Client: The target is the bacterial small ribosomal subunit protein uS15: MALAKEIVESVTKEHQRGEKDTGSTEVQVALLTKKIEYLTEHLGRNKKDFGARRGLLKMVGQRRRLLRYLNNNDHAGYVGLVKKLGLKR

The starting antibody Fv is: VH: QVQLKQSGAELVRPGASVKLSCKASGYDFTGRFMNWLKKRPGQGLEWIARISPFDDDIYYNENFKDKATLTAEKSSSNVYMQLSSLTSEDSAVYFCARVKVDTDQPTIGGFDVWGTGTTVTVSS VL: DIVMTQSQKFMSTSGGDRVSITCKTSQNVGNHLAWFQQKPGQSPKLLIYSASTRHTGVSDRFTGSGSGTEFIFTISYAQSEDLADYFCHQYNDDPLTFGAGTKLELK

Predicted starting complex, target first:
């Protein structure tokens, strides 16, 4: 699922650490969270789309690895992001 | 902050139509379904329909498919529900609502974000 | 349509007691069951989803259990702010359906 350019720009701006930060861990986690939200709701109503379910679980795993990296390298940033995105831990 | 702002109360005559609005803010409007629900005094909630503003895909409760028509306007982040051929049975509070998505499990849940409701009174 | 039955229309509390509300479904809904609280003039508030998962910010005094066709919602230590209508909701199949509610009253 590709996100619209306007969505990508908005999320990047909201989560970037500075004006030129377009690929940071925080931005990547935020973008994955948007994709996970969309696909989770889709699969809640389309339970037999097993290909999409596999992709969803892969993205959840990828986000978890990025959050672990962030926590290990910038714990304060991790806490702020988790709170901002409404994630657990 | 996520908000759903609904249009004001309506007093309408039998046989008329009414168009209710629900304006979303604080989240990616096109990425989520919007639902409409009906509440009459002394009765449980009834689910009317949901719409995806992404592609205008709509799912109706069969009991409401000849009563309600949903549309979405991406540019204004609005969802509309038109109720047609109004009778006293349509007098109710109508809510728009968004389903909970738990991205950690992952799973959907019940409705976690609600509009404040729009009261429709059909006078006879 | 999946029928949601809450056998108790009213329940009473004197405060500080344990209150349990049962919801039965006419078909198996797995764990796709939620509980709501609604006070007069307000929108419903989500308390529990997935049968037993508390929604963010919900007090641990509220618990849910059950699966399939029989579910229980419990307030472990009822307080005056808990006086409200409580209803179950299934989101396993369209059309989405709701229980008629149980009103918790002060005795």
């Amino acid at each position: 699922m590709a996100l619209a350019k306007e969505i990508v720009e908005s999320v990047t701006k909201e989560h970037q650490r500075g004006e030129k930060d377009t690929g940071s861990t925080e931005v990547q986690v935020a973008l994955l969270t948007k994709k996970i939200e969309y696909l989770t709701e889709h699969l809640g109503r389309n339970k037999k789309d097993f290909g999409a379910r596999r992709g969803l679980l892969k993205m959840v795993g990828q986000r978890r690895r990025l959050l672990r990296y962030l926590n290990n390298n910038d714990h304060a940033g991790y806490v702020g992001l988790v709170k901002k995105l409404g994630l657990k831990r | 902050q996520v908000q759903l702002k609904q249009s004001g109360a309506e007093l309408v005559r039998p046989g008329a139509s009414v168009k209710l609005s629900c304006k979303a803010s604080g989240y990616d409007f096109t990425g989520r379904f919007m639902n409409w629900l009906k509440k009459r005094p002394g009765q449980g909630l009834e689910w009317i329909a949901r719409i995806s503003p992404f592609d205008d895909d709509i799912y109706y409760n069969e009991n409401f498919k000849d009563k309600a028509t949903l549309t979405a306007e991406k540019s204004s982040s609005n969802v509309y529900m038109q109720l047609s051929s109004l009778t006293s049975e349509d007098s109710a509070v109508y809510f728009c609502a968004r389903v909970k998505v738990d991205t950690d499990q992952p799973t959907i849940g019940g409705f976690d974000v609600w509009g404040t409701g729009t009261t429709v009174t059909v006078s006879s | 349509d999946i029928v949601m039955t809450q056998s108790q229309k009213f329940m009473s509390t004197s405060g500080g007691d344990r209150v349990s509300i049962t919801c039965k479904t006419s078909q198996n809904v797995g764990n796709h069951l939620a509980w709501f609280q609604q006070k007069p003039g307000q929108s419903p508030k989500l308390l529990i989803y997935s049968a037993s998962t508390r929604h963010t910010g919900v007090s641990d005094r509220f618990t849910g259990s059950g699966s399939g066709t029989e579910f229980i919602f419990t307030i472990s230590y009822a307080q005056s702010e808990d006086l409200a209508d409580y209803f179950c909701h299934q989101y396993n199949d369209d059309p989405l359906t709701f229980g008629a509610g149980t009103k918790l009253e002060l005795k």

How does it sit?

Consultant: The poses and binding changes I describe are computational predictions, not observations. Numbering is sequential along each chain; binder residues carry VH or VL, and the rest are the target's.

CDR-H3 lies across the target's helices. VH V101 rests on E37 and T40, VH T103 on I36 and E37, VH P106 on T40, L56 and V60, and VH I108 on T40, E41 and G44. VH T103 also hydrogen-bonds to R63, while VH D104 and VH D102 form salt bridges with R63 and K88 respectively. Elsewhere, VH R32 and VH F33 engage E41, VH R50 lies against the like-charged R45, and VL N92 makes a backbone hydrogen bond with K47.

Client: Is the VH T103Y variant worse at binding than the starting design?

Consultant: Yes, it is predicted to be far worse. Threonine fits against I36 and E37 and hydrogen-bonds to R63 through both backbone and side chain. Tyrosine yields no reliable pose, probably because its ring is too large for that space.

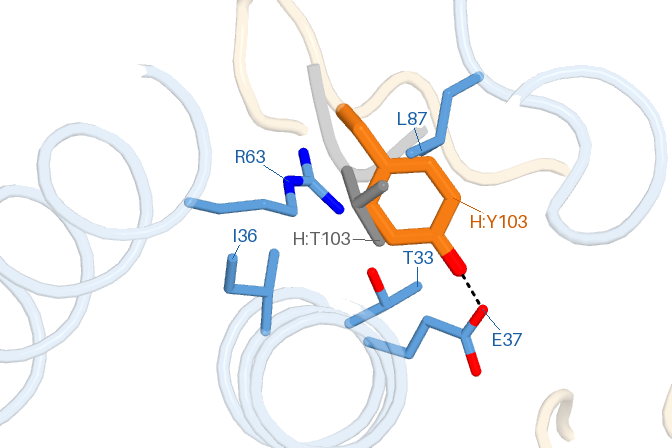
VH T103Y near target I36, E37 and R63, with the old side chain gray, the new one orange and target residues blue. Dashes in these pictures mark polar contacts in a single prediction; the text goes by what most predictions agree on, which may be fewer bonds.

Client: If we introduce VH V101S, should we expect improvement?

Consultant: No, expect a steep decline. This CDR-H3 valine lies against E37 and T40, and with serine the model cannot place the binder confidently. A small polar group presumably cannot replace valine's branched, nonpolar surface.

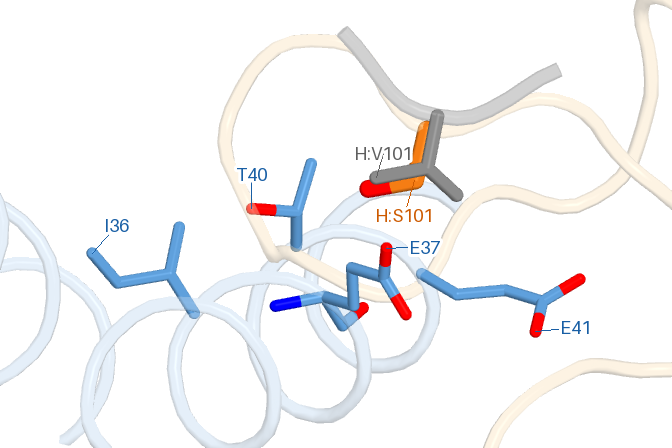
VH V101S, overlaid on the earlier design's pose, beside target E37 and T40.

Client: Would VH G31R with VL Y49K disrupt binding?

Consultant: Yes, predicted binding is severely disrupted. VH G31, in CDR-H1, only grazes Y38 and E41, and framework residue VL Y49 grazes K88. The variant has no dependable pose. Arginine may crowd the interface, or lysine may repel K88, but the two changes cannot be separated.

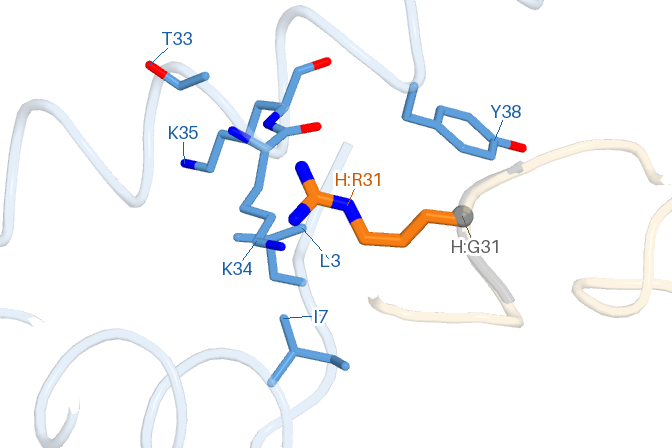
VH G31R, overlaid on the earlier design's pose, near target K34, K35 and Y38.

Client: Does VH D28R undermine what the starting design does well?

Consultant: Yes, it undermines predicted binding. This CDR-H1 aspartate touches I7, whereas arginine leaves the pose uncertain. A long positive side chain may sit poorly near K34, though that is only an inference.

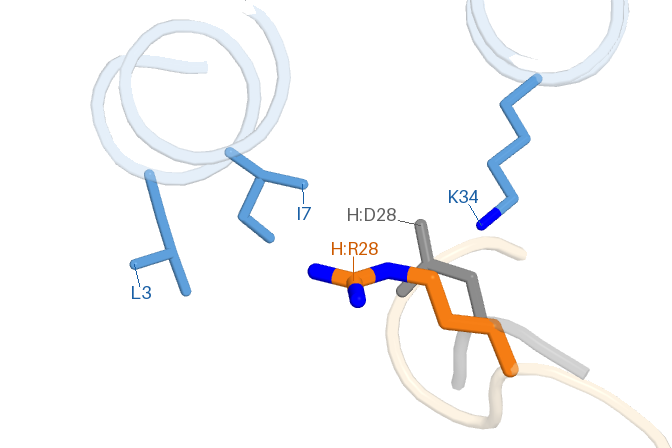
VH D28R near target L3, I7 and K34.

Client: Tell me whether VL L96F leaves binding better or worse.

Consultant: Better, in the prediction, so this becomes the parent sequence for further changes. The CDR-L3 leucine only brushes R45, and phenylalanine makes no lasting contact with the target. Yet VH R32 now meets Y38, and VH D104 lies against L87 and K88. The ring may help indirectly, by adjusting how the VH loops sit.

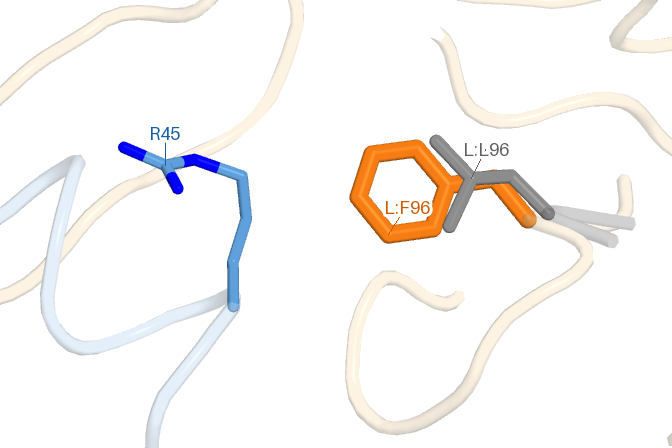
VL L96F near target R45.

Client: What does VH D104E do to affinity?

Consultant: Nothing meaningful; predicted affinity holds steady, and the parent sequence stays. Glutamate keeps aspartate's contacts with L87 and K88, including a hydrogen bond to the K88 backbone, but loses the R63 salt bridge. That bridge seems dispensable here.

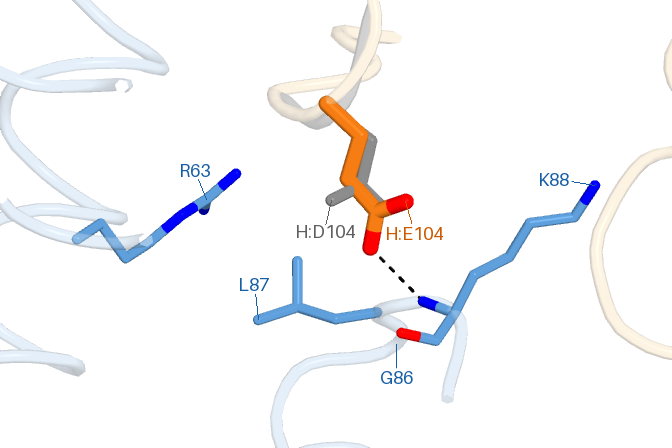
VH D104E near target R63, L87 and K88.

Client: Is the VH P106S variant worse at binding than the parent sequence?

Consultant: Yes, far worse by prediction. Proline covers the hydrophobic L56 and V60, and serine gives no trustworthy pose. It likely sacrifices both the nonpolar contact and the stiffness proline lends CDR-H3.

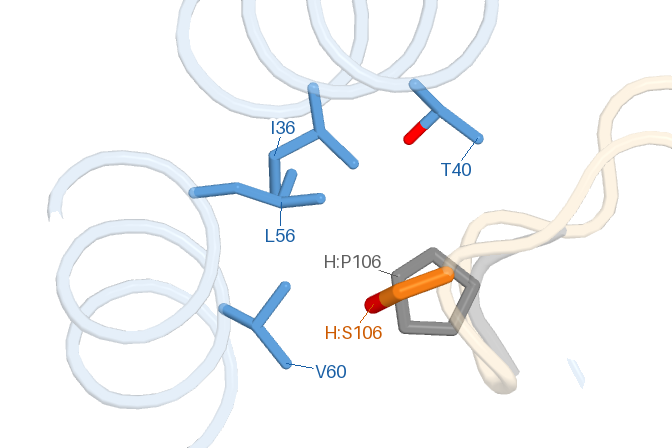
VH P106S near target T40, L56 and V60.

Client: If we introduce VL N92H, should the binder improve?

Consultant: No, expect no meaningful change, so we keep asparagine. Histidine preserves this CDR-L3 position's hydrogen bond with K47, which fits a bond made through the backbone. VH Y59 gains a hydrogen bond to R45, with no evident benefit.

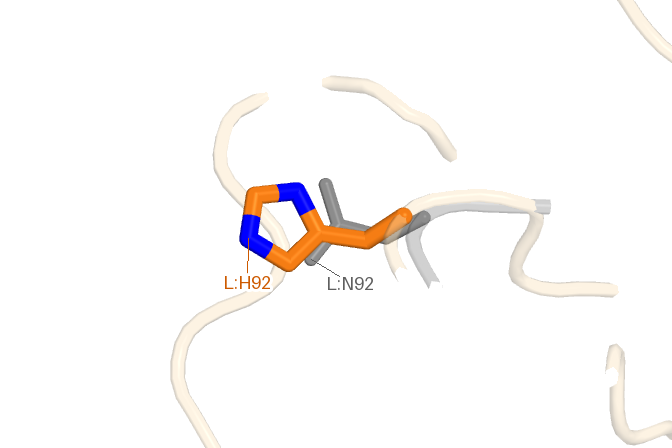
VL N92H, with no target residue close enough to be drawn.

Client: Would VH T103S with VL N92R disrupt binding?

Consultant: Yes, modelled binding suffers. Serine keeps the hydrogen bonds to R63 but, lacking threonine's methyl group, no longer packs against I36 and E37. Arginine keeps the backbone bond with K47 while bringing a like charge near it. VH D28 and VH R32 also lose their contacts with Y38. Either change could be responsible.

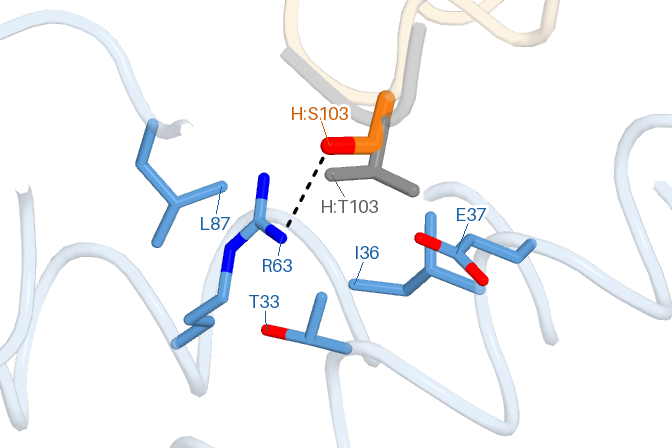
VH T103S near target I36, E37 and R63.

Client: Does VH D28K with VH F33S undermine what the parent sequence does well?

Consultant: No, the pair is predicted to build on it and becomes the new parent sequence. At VH 28, lysine gives up aspartate's contacts with I7 and Y38 and only skims S10 and K34. At VH 33, also in CDR-H1, serine loses the ring's packing against E41 and R45 but keeps the backbone bond with E41 and adds another hydrogen bond to it.

The neighbors shift too: VH D57 forms a salt bridge with R45, VH F54 meets Y38 and VH P106 meets T40, while VH R32 leaves E37, Y38 and E41. Removing the ring may open access to R45, but neither change is isolated.

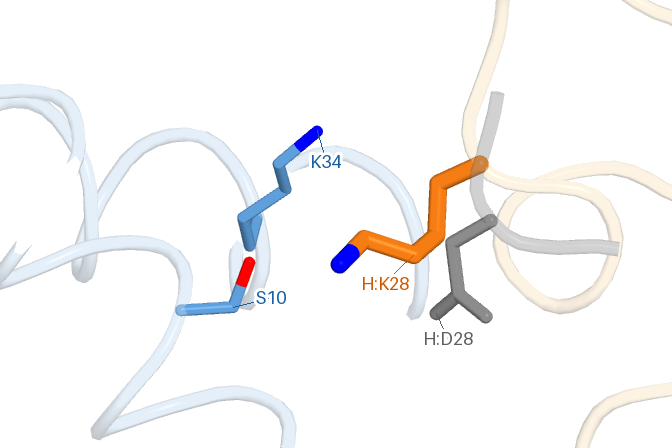
VH D28K near target S10 and K34, with the old binder overlaid on the new pose.

Client: Does VH V99A leave binding better or worse?

Consultant: Worse, according to the model. This CDR-H3 valine presses against E41, which alanine scarcely reaches. New contacts from VH R32 to E37 and VH F54 to M1 apparently do not make up for the lost bulk.

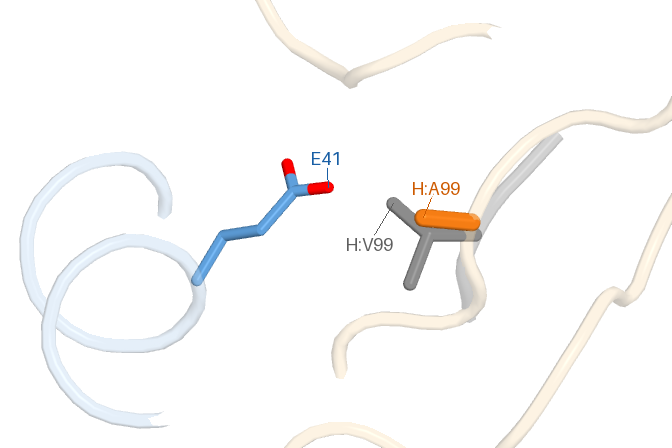
VH V99A beside target E41.

Client: What does VH P106F do to affinity?

Consultant: It lowers predicted affinity sharply. Phenylalanine keeps L56 and V60 and trades T40 for L57, but R63 loses its hydrogen bonds with VH T103 and its salt bridge with VH D104. The large ring probably displaces the loop, and new contacts from VH D104 to K88 and VH R32 to E37 do not rescue it.

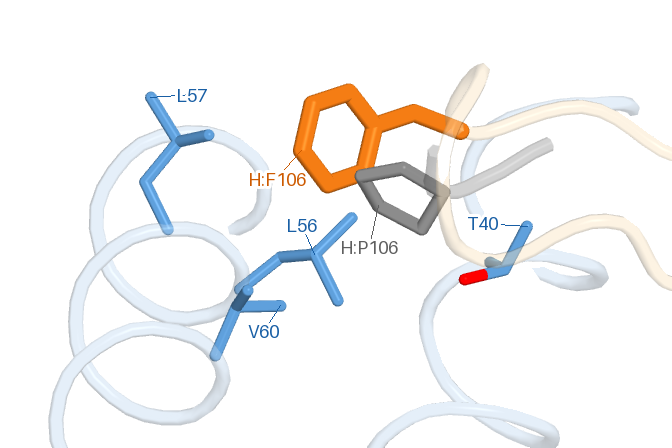
VH P106F among target T40, L56, L57 and V60.

Client: Is the variant with VH K28S and VH P106L worse at binding?

Consultant: Yes, it is computed to be worse. Serine hydrogen-bonds to K34, which lysine hardly touches. VH T30 also bonds to K34, and VH F54 reaches M1 and L3. Leucine keeps L56 and V60 but loses T40, and the salt bridge from VH D104 to R63 disappears. The other proline replacements make me suspect leucine, though this pair cannot prove it.

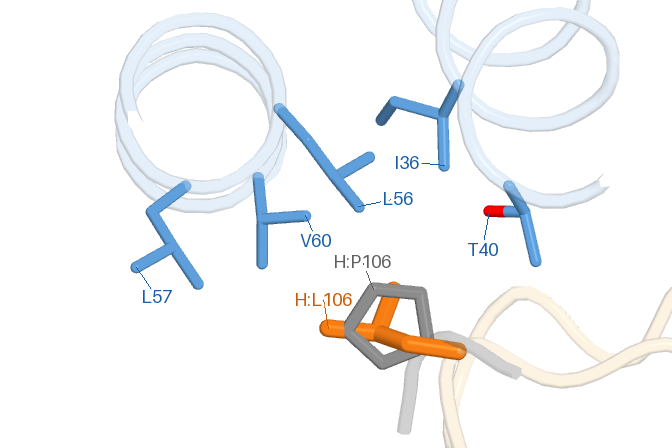
VH P106L near target T40, L56 and V60.

Client: If we introduce VH F54I with VH D104E, should we expect improvement?

Consultant: Yes, improvement is expected, and both enter the parent sequence. In CDR-H2, isoleucine lies against Y38 as phenylalanine does. Glutamate keeps the K88 contacts, adds L87 and drops the R63 salt bridge. VH D104E alone is neutral in an earlier parent sequence, which hints at isoleucine or the combination, but the contacts do not clearly explain the gain.

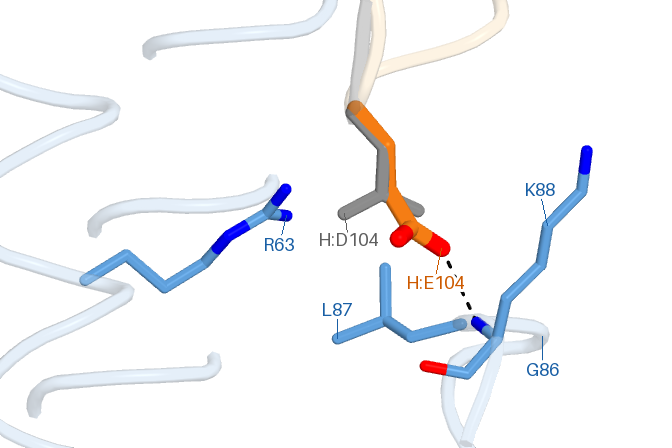
VH D104E near target R63, L87 and K88.

Client: Would VH T107S disrupt binding?

Consultant: Yes, predicted binding weakens. Threonine and serine both make only glancing contact with T40, so the contacts offer no explanation. Threonine's branching may help shape CDR-H3.

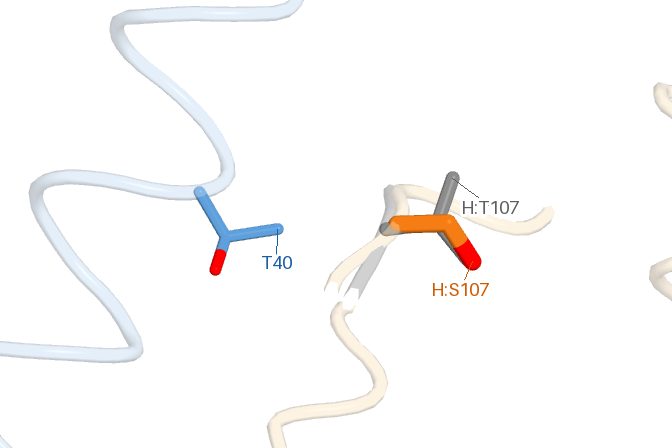
VH T107S near target T40.

Client: Does VH D102N undermine what the parent sequence does well?

Consultant: No, it keeps pace in the prediction, and we retain aspartate. Both residues merely graze T40 in this pose, so the charge seems to matter little. VH R32 gains a salt bridge with E41 and VL H32 meets K47, while VH I108 leaves E41.

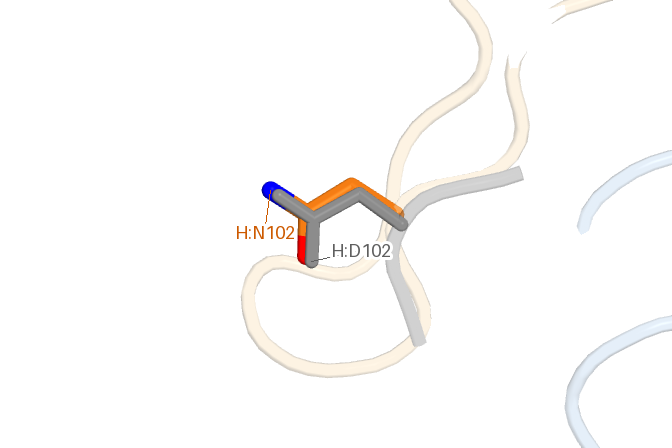
VH D102N, with no target residue close enough to be drawn.

Client: Tell me whether VH K28D leaves binding better or worse.

Consultant: Better, as modelled, and it is carried forward. Lysine only skims S10, E14 and K34. The restored aspartate forms a salt bridge with K34 and both hydrogen-bonds to and packs against Y38. VH T30 also bonds to Y38, and VH S52 to R45. These gains seem to outweigh the nearby like charge of E37 and two lost E41 contacts, the VH S33 backbone bond and VH I108 packing. This suggests that the earlier pair's gain comes from VH F33S.

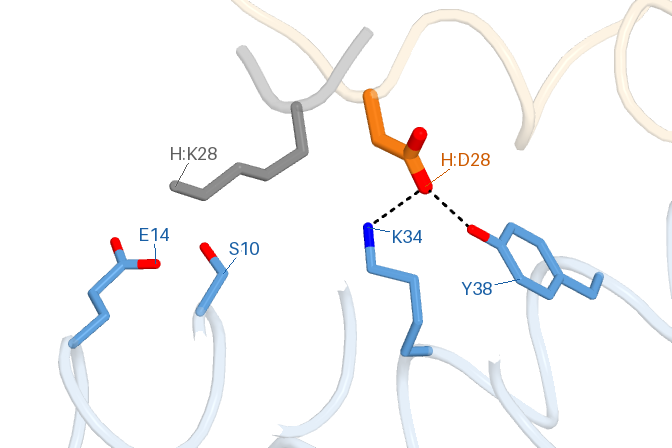
VH K28D near target S10, E14, K34 and Y38.

Client: Which design is best overall?

Consultant: That one, which carries VH F33S, VH F54I, VH D104E and VL L96F. It has a confident pose and is predicted to bind far better than the start: VH: QVQLKQSGAELVRPGASVKLSCKASGYDFTGRSMNWLKKRPGQGLEWIARISPIDDDIYYNENFKDKATLTAEKSSSNVYMQLSSLTSEDSAVYFCARVKVDTEQPTIGGFDVWGTGTTVTVSS VL: DIVMTQSQKFMSTSGGDRVSITCKTSQNVGNHLAWFQQKPGQSPKLLIYSASTRHTGVSDRFTGSGSGTEFIFTISYAQSEDLADYFCHQYNDDPFTFGAGTKLELK

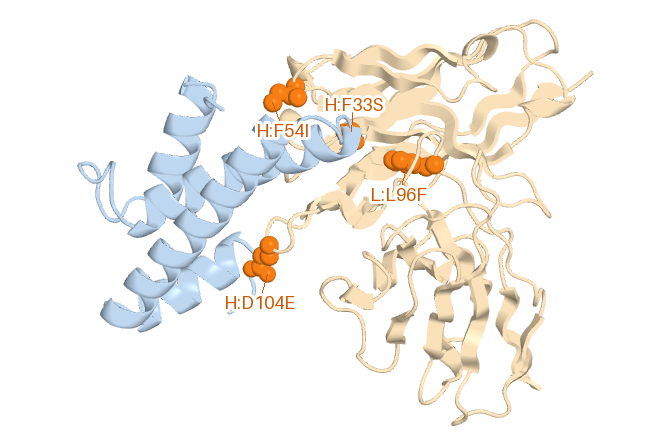
The final complex, with the target pale blue, the binder pale orange and side chains that differ from the start as orange spheres.

Client: What does this target want from a binder?

Consultant: The predictions favor a closely fitted CDR-H3: valine at VH 99 and VH 101 for the helix bearing E37, T40 and E41, threonine at VH 103 for I36 and R63, proline at VH 106 for L56 and V60, and threonine at VH 107. Either acid suits VH 104, beside L87 and K88.

Around that core, they favor aspartate at VH 28 for K34 and Y38, a nonpolar residue at VH 54 against Y38, and VH S52, VH D55 and VH D57 engaging R45. A small polar residue at VH 33 and phenylalanine at VL 96 appear to support this arrangement. VH 102 tolerates asparagine, and VL 92 histidine.

They argue against shrinking the CDR-H3 valines or threonines, putting aromatic rings at VH 103 or VH 106, replacing the proline, or placing positive charge near K34.